Biochemist: This terminase site mixes greasy methionine, leucine and tyrosine side chains with charged arginines and lysine on a mostly helical surface. How does a nanobody cover the former while satisfying the latter?

The target is: MAIKKELTKEERVKKEINRLKRIYKDMPKDTLLVVEGLIVEAADLRVRLEDIRKDLDENGYDEMFSQSENQDPYERERPQARRYISMNKNYQSIMKQLGDYVPKIPPEPKKKSDGFDEFVMDR

The starting nanobody is: QVQLQESGGGLVQAGGSLRLSCAASGGAFRLYEMGWFRQAPGKEREFVAASNWSGGSTYYADSVRGRFTISRDNAKNTVYLEMNSLKPEDTAVYYCAALAFPPPPRPSADAVNFWGQGTQVTVSS

This is the structural model for those sequences.
């Protein structure tokens, strides 16, 4: 009987780094140097957010709290929910920056007129 | 540039089912993950569901949990939204969306990096 081993946090970060690097593999060297730092930060944040989100999904975003046994409890936001929201904003900002480095698909180059096999297109 | 193409909308009676599709293409669409938003007349776009490409993480708005299922076909770069037990309040334009994952707890439209054109879903009584 084999038990499937879960990936460590470090292994999950490396896997995400590699995924992101593949997206940028054909970029100029100077661009790769800039995005590499963003990629590492994004990968770390993503893994941390996944773990916090799993806890929030399983255990909820709020908790019952009272300052003493003699006071009625009231609902309040868990500290983990605040951390998730704050970290997620950082992560979204980094992912937007990464998106900005993806070059637009250049316009299709003009067709070379080589023979009558090419269509006359609107010009 | 990321291109998102929805299909599968239409008219259905309450209690019925529909399956929406969204095919992704273009530059760095894999930088982001895919999900669905919807917009009813006179309302803001609201989050419906999202899934990462690996399928390890799925997220649903409370209003659709248990009735809608997001799935994917990675070979076709396509995500699906299977909508069951449809209600008139599900009537909206459904938009495919590219967003960073995991999404915030209540993602707003501002979290979306690229949108599809939208597909109308109408649920009649």
């Amino acid at each position: 009987m084999a038990i499937k081993k879960e990936l460590t946090k470090e292994e999950r970060v490396k896997k995400e780094i590699n995924r992101l690097k593949r997206i940028y593999k054909d970029m100029p060297k100077d661009t790769l140097l800039v995005v590499e730092g963003l990629i590492v930060e994004a990968a770390d944040l993503r893994v941390r957010l996944e773990d916090i989100r799993k806890d929030l999904d399983e255990n909820g975003y709020d908790e019952m709290f009272s300052q003493s046994e003699n006071q009625d409890p009231y609902e309040r936001e868990r500290p983990q929910a605040r951390r998730y929201i704050s970290m997620n904003k950082n992560y979204q900002s980094i992912m937007k920056q990464l998106g900005d480095y993806v070059p637009k698909i250049p316009p299709e180059p003009k067709k070379k007129s080589d023979g009558f096999d090419e269509f006359v297109m609107d010009r | 540039q990321v291109q998102l193409q929805e299909s599968g909308g239409g008219l259905v009676q309450a209690g019925g089912s529909l399956r929406l599709s969204c095919a992704a293409s273009g530059g760095a669409f894999r930088l982001y993950e895919m999900g669905w938003f919807r917009q009813a007349p006179g309302k803001e776009r609201e989050f419906v569901a999202a899934s990462n490409w690996s399928g390890g993480s799925t997220y649903y708005a409370d209003s659709v949990r248990g009735r809608f299922t997001i799935s994917r076909d990675n070979a076709k770069n396509t995500v699906y939204l299977e909508m069951n037990s449809l209600k008139p309040e599900d009537t909206a334009v459904y938009y495919c969306a590219a967003l960073a994952f995991p999404p915030p707890p209540r993602p707003s439209a501002d979290a979306v990096n690229f949108w599809g054109q939208g597909t109308q879903v109408t649920v009649s009584s």

Structural biologist: All structures and binding effects here are computed, not measured. Numbering is sequential along each chain, rather than by antibody convention.

Biochemist: Binder Arg30 hydrogen-bonds through its backbone to target Arg19; binder Pro102 touches target Leu49, Glu50, Tyr84 and Asn88. Does Arg30Ser with Pro102Ile gain or lose affinity?

Structural biologist: Neither, by prediction, so the start remains the working design. Ser30 keeps the bond, and Ile102's backbone bonds to target Arg53. The nanobody shifts, with gains and losses that may cancel.

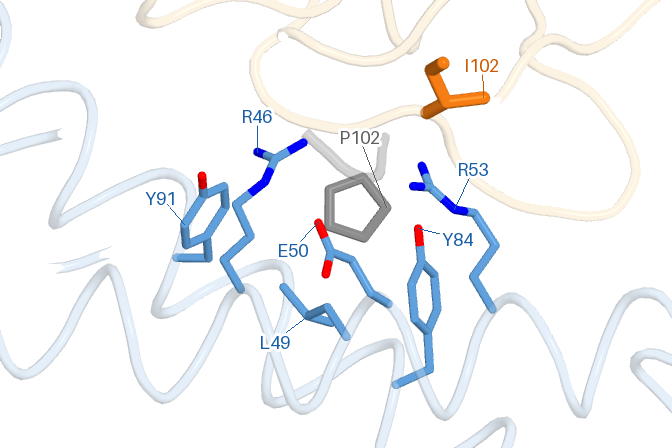
Pro102Ile near target Leu49, Arg53 and Tyr84, with the old side chain gray, the new orange and target residues blue. Throughout, dashed lines are the polar contacts of just the one model drawn; the description keeps to bonds found in a majority of the models.

Biochemist: Binder Ala111 grazes target Gln92. Would I regret ordering Ala111Asn?

Structural biologist: Probably; predicted binding worsens. The variant cannot be placed reliably, so the cause is unclear.

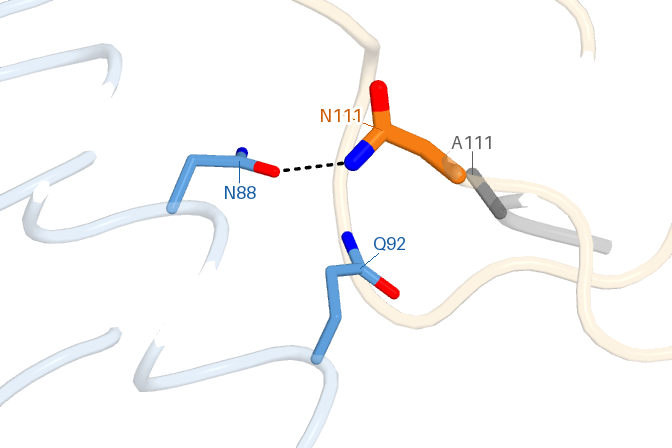
Ala111Asn beside target Asn88 and Gln92.

Biochemist: Binder Ala100 contacts target Tyr91, Gln92 and Met95, while Pro102 rests by target Leu49 and Tyr84. Does Ala100Leu with Pro102Leu strengthen the hold?

Structural biologist: No, modelled binding stays roughly level. In a shifted pose, Leu100 lies against target Gln92, Met95 and Lys96, and Leu102's backbone bonds to target Arg53. Losses elsewhere, including binder Tyr32's hydrogen bond, may offset this.

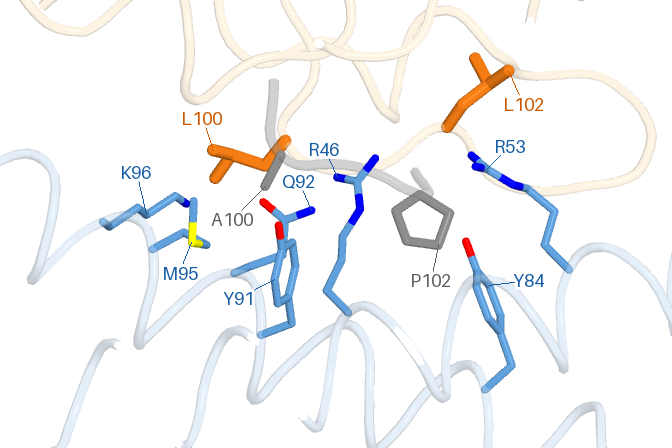
Ala100Leu and Pro102Leu with target Arg53, Gln92, Met95 and Lys96.

Biochemist: Binder Tyr32 touches target Met95 and bonds to its backbone, Trp53 has no steady partner, and Pro102 sits as before. Might Tyr32Phe, Trp53Gln and Pro102Ile together bind more poorly?

Structural biologist: No, better binding is predicted, and this becomes the working design. Phe32 covers target Met95 and Gly99, Gln53 brushes target Arg19 and Arg46, and Ile102 skims target Tyr84. The pose moves, bringing binder Ala100 and Phe101 against target Arg46. That reseating may help, but no single replacement can take credit.

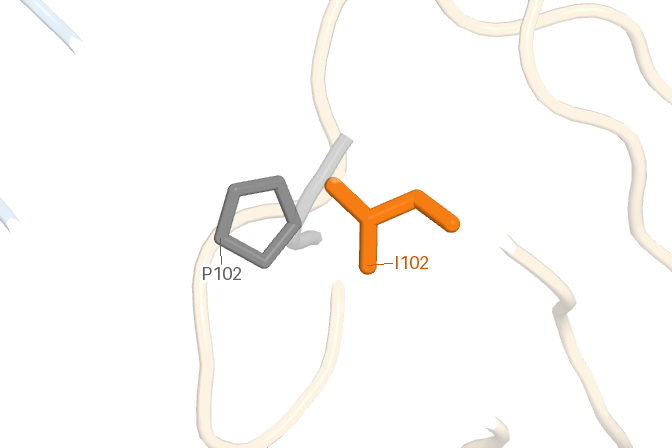
Pro102Ile, with the old binder overlaid on the new pose.

Biochemist: Binder Leu31 nestles among target Ile23, Tyr24 and Met95; Asn113 bonds to target Gln92 and touches Lys96. Is affinity gained or lost with Leu31Tyr and Asn113Ser?

Structural biologist: A large loss is predicted, with no dependable pose. Tyrosine may be too bulky, or serine too short to keep asparagine's bonds.

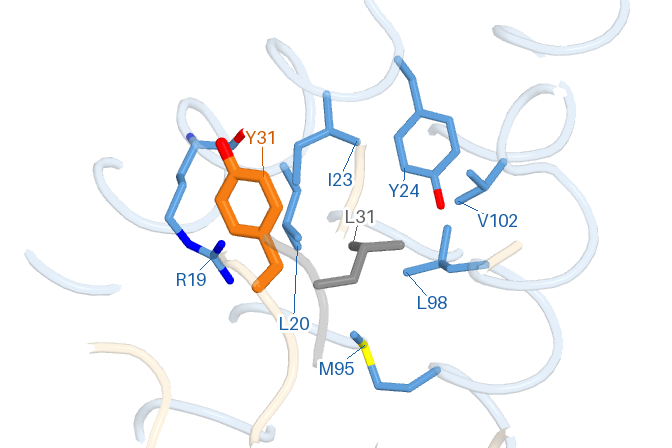
Leu31Tyr overlaid on the earlier pose, near target Ile23, Tyr24 and Met95.

Biochemist: Binder Gly26 has no stable contact; Ala100 meets target Arg46, Tyr91 and Met95. Would I regret Gly26Val with Ala100Ile?

Structural biologist: Probably; computed binding is far worse, and placement is uncertain. Leucine at 100 is tolerated in an earlier combination, so isoleucine's branching near the backbone may matter more than size. Val26 could also be responsible.

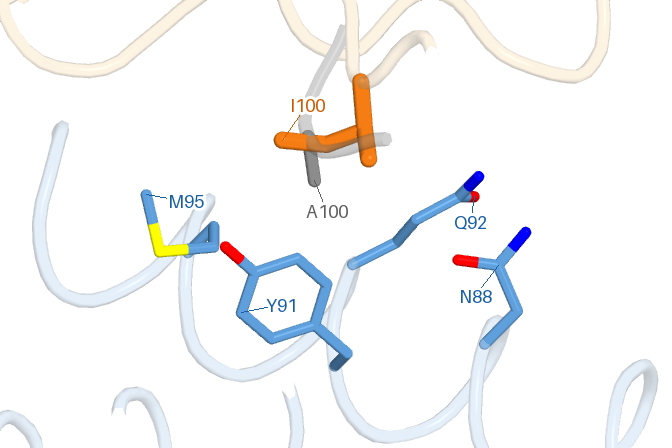
Ala100Ile near target Tyr91, Gln92 and Met95.

Biochemist: Binder Pro105 lacks a steady partner, while Phe114 lies on target Lys96 and Gly99. Do Pro105Ser and Phe114Pro tighten the grip?

Structural biologist: No, predicted binding is much weaker. Ser105 grazes target Leu56, Asp57 and Tyr61, Pro114 makes no lasting contact, and binder Phe32 loses its packing as the pose shifts. Losing both rings' contacts plausibly explains it.

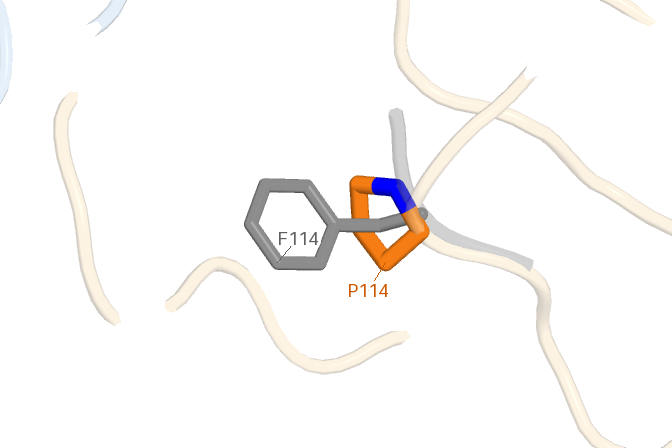
Phe114Pro, with the old binder overlaid on the new pose.

Biochemist: Binder Asp110 and Asn113 bond to target Gln92, beside Phe114 on target Lys96 and Gly99. Should Asp110Asn, Asn113Met and Phe114Tyr bind more poorly?

Structural biologist: Yes, poorer binding is expected. Met113 touches target Gln92, Met95 and Lys96, but Asn110 and Tyr114 make only glancing contact, and binder Phe32 loses its packing. Added grease apparently cannot replace the lost hydrogen bonds and ring contacts.

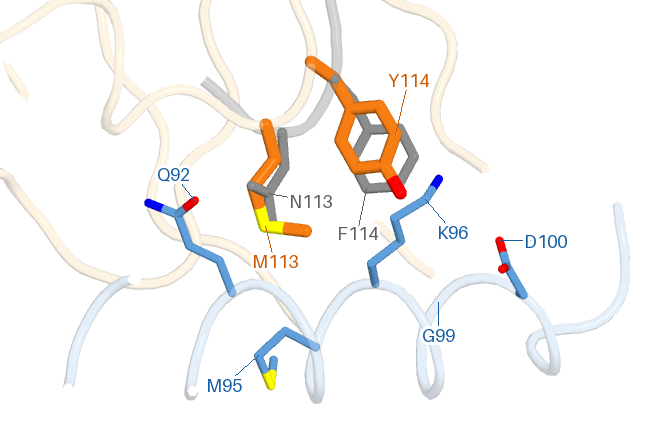
Asn113Met and Phe114Tyr with target Gln92, Met95, Lys96 and Gly99.

Biochemist: Binder Arg30 contacts target Arg19 and Ile23; Phe101 sits among target Arg46, Leu49, Glu50, Arg53, Tyr84 and Tyr91. Does Arg30Ser with Phe101Met gain or lose affinity?

Structural biologist: It gains predicted affinity and becomes the working design. Ser30 retains the backbone bond, and Met101 keeps those neighbours except Tyr84. Flexible methionine may fit more comfortably, though the contacts alone don't explain the gain.

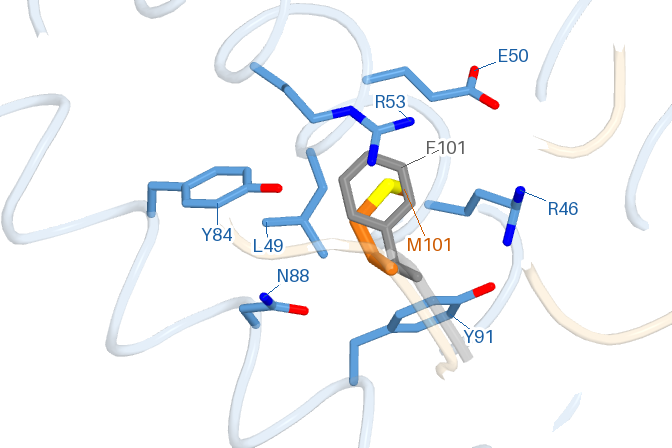
Phe101Met among target Arg46, Leu49, Arg53 and Tyr91.

Biochemist: Binder Gly26 now brushes target Val102. Is Gly26Asp an order I'd regret?

Structural biologist: Not really; modelled binding is about unchanged, and glycine stays. Asp26 just reaches target Ile105, probably too peripheral a contact to matter.

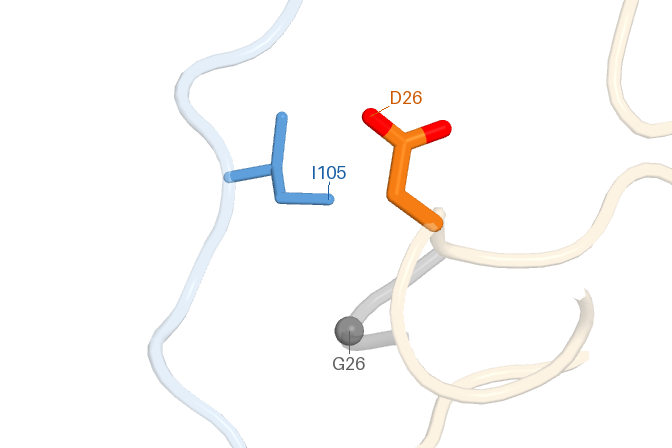
Gly26Asp near target Ile105, with the old binder overlaid on the new pose.

Biochemist: Binder Pro104 leans on target Arg53, Tyr61 and Tyr84. Does Pro104Ile strengthen binding?

Structural biologist: No, the prediction stays roughly where it was, so proline remains. Ile104 gives up target Tyr84 and adds a backbone bond to Tyr61, seemingly an even trade.

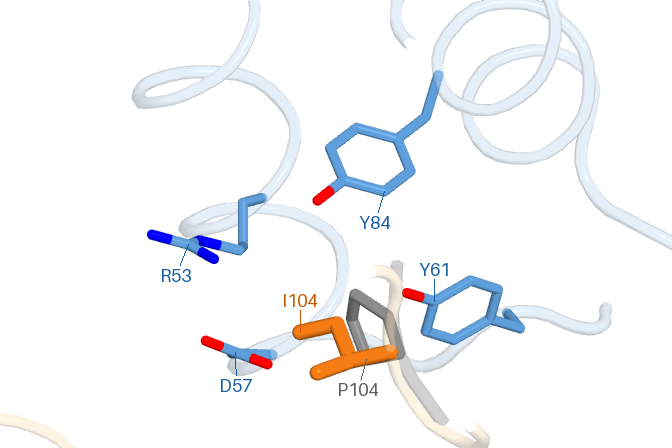
Pro104Ile with target Arg53, Tyr61 and Tyr84.

Biochemist: Binder Ala111 now bonds through its backbone to target Gln92. Might Ala111Asn bind more poorly in this setting?

Structural biologist: No, it is expected to bind better, and it joins the working design. The bond persists, while binder Ala100 gains contact with target Gln92 and binder Pro104 with target Leu56. Since this replacement sets the starting design back, its benefit probably depends on the intervening changes.

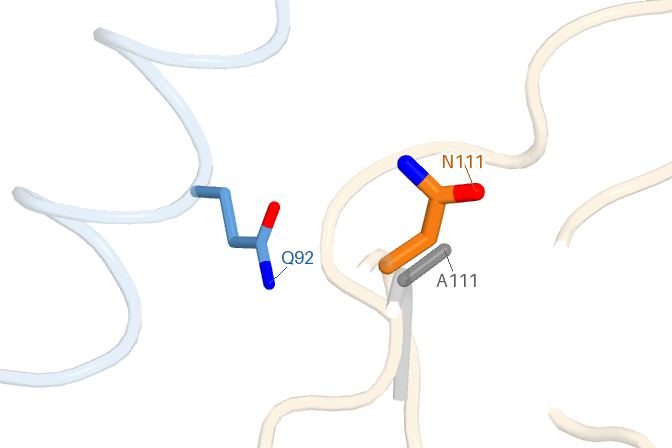
Ala111Asn beside target Gln92.

Biochemist: Binder Ser30 bonds to target Arg19, and Leu31 touches target Ile23 and Met95. Which way does affinity go with Ser30Ala and Leu31Glu?

Structural biologist: Sharply down, in the prediction. Ala30 loses the bond, and Glu31 keeps only target Ile23. A charge on that hydrophobic patch is a likely cost, though the replacements aren't separated.

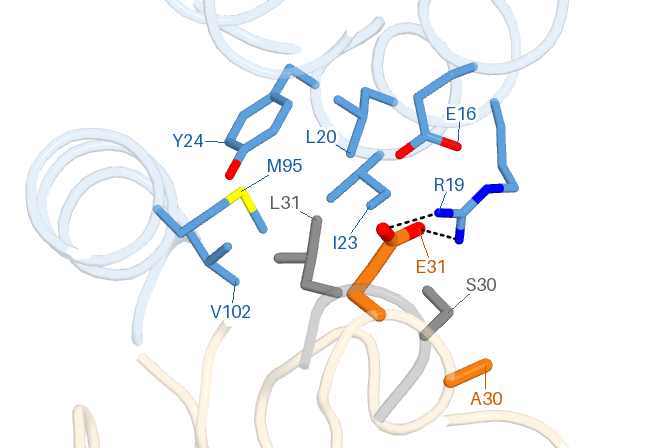
Leu31Glu and Ser30Ala near target Arg19, Ile23 and Met95.

Biochemist: Binder Gln53 bonds to target Arg46, Ile102's backbone to target Arg53 and Tyr84, and Asn113 to target Gln92. Would I regret combining Gln53Trp, Ile102Pro and Asn113Asp?

Structural biologist: Probably; computed binding is much worse, without a trustworthy pose. Any could disrupt hydrogen bonding: tryptophan and aspartate lack the side-chain amide, and proline lacks a backbone NH.

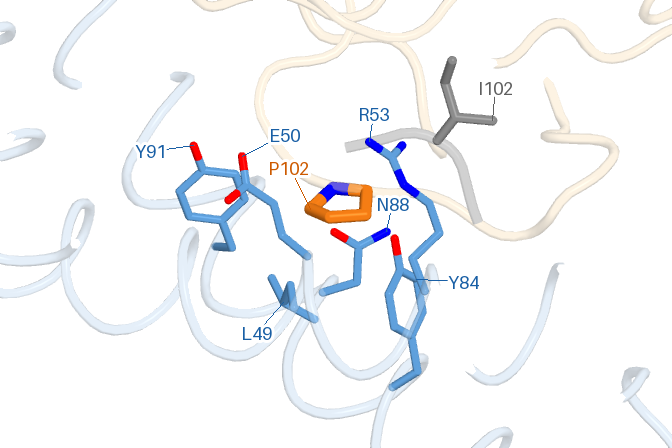
Ile102Pro overlaid on the earlier pose, near target Arg53, Tyr84 and Asn88.

Biochemist: Binder Gly26 skims target Ile105, Ala100 fits against target Tyr91, Gln92 and Met95, and Asn113 holds target Gln92. Do Gly26Ile, Ala100Asp and Asn113Gln strengthen the hold?

Structural biologist: No, it is predicted to be far weaker. No reliable pose emerges, so burial of Asp100's charge and excess length in Gln113 are only guesses.

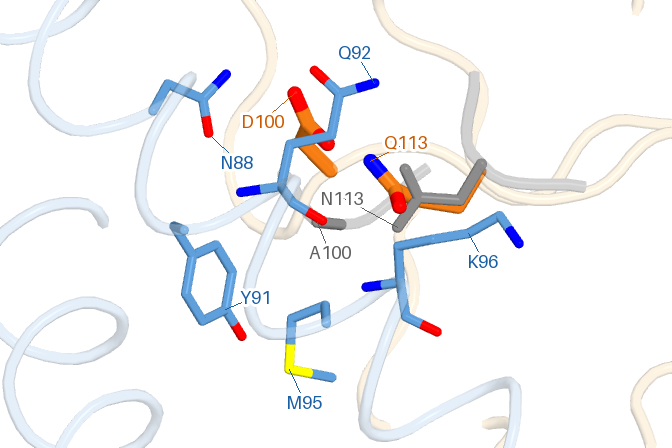
Ala100Asp and Asn113Gln overlaid on the earlier pose, near target Tyr91, Gln92 and Met95.

Biochemist: Binder Phe32 covers target Met95 and Gly99; Pro103 touches target Tyr84. Might Phe32Trp with Pro103Leu bind more poorly?

Structural biologist: Yes, much poorer binding is expected. Leu103 adds target Tyr61, but Trp32 loses target Gly99, and hydrogen bonds to target Val102 and Asp57 disappear. The larger side chains may disturb the surrounding fit.

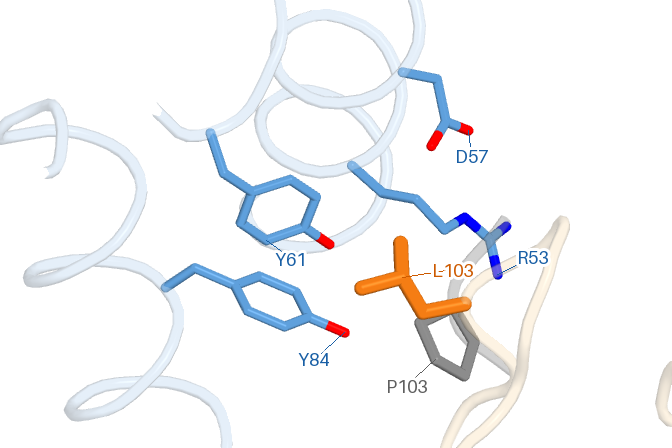
Pro103Leu near target Tyr61 and Tyr84, with the old binder overlaid on the new pose.

Biochemist: Which design comes out best overall?

Structural biologist: The one carrying Arg30Ser, Tyr32Phe, Trp53Gln, Phe101Met, Pro102Ile and Ala111Asn. It is predicted to bind far better than the start, with a confidently modelled interface.

Its sequence is: QVQLQESGGGLVQAGGSLRLSCAASGGAFSLFEMGWFRQAPGKEREFVAASNQSGGSTYYADSVRGRFTISRDNAKNTVYLEMNSLKPEDTAVYYCAALAMIPPPRPSADNVNFWGQGTQVTVSS

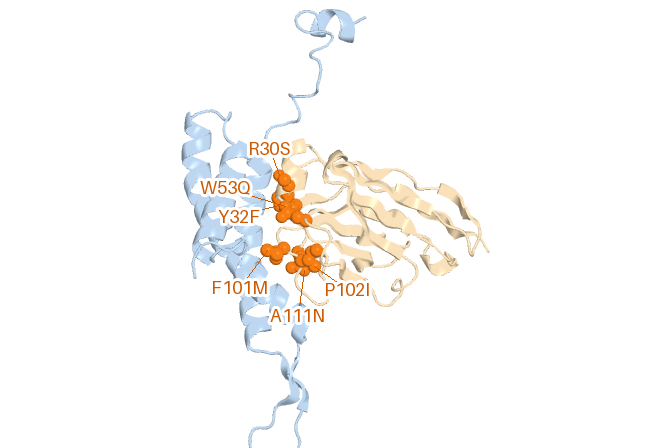
The final complex, with the target pale blue, the binder pale orange and side chains that differ from the start as orange spheres.

Biochemist: What does this target want from a binder?

Structural biologist: The predictions favor moderately sized hydrophobic residues in CDR1, Leu31 and Phe32, over target Ile23, Met95 and Gly99. In CDR3, they favor small Ala100 against target Tyr91 and Met95, flexible Met101 by target Leu49 and Tyr91, and Phe114's ring on target Lys96 and Gly99.

Polar partners surround that packing. Binder Glu33 forms salt bridges with target Arg46 and Arg53, binder Gln53 bonds to target Arg46, and Ile102's backbone to target Arg53 and Tyr84. Binder Asn113 and the backbones of Asp110 and Asn111 hold target Gln92.

The predictions discourage acidic residues at binder positions 31 and 100, larger rings at 31 and 32, and replacing Asn113 or Phe114, although each of those warnings comes from variants with several replacements.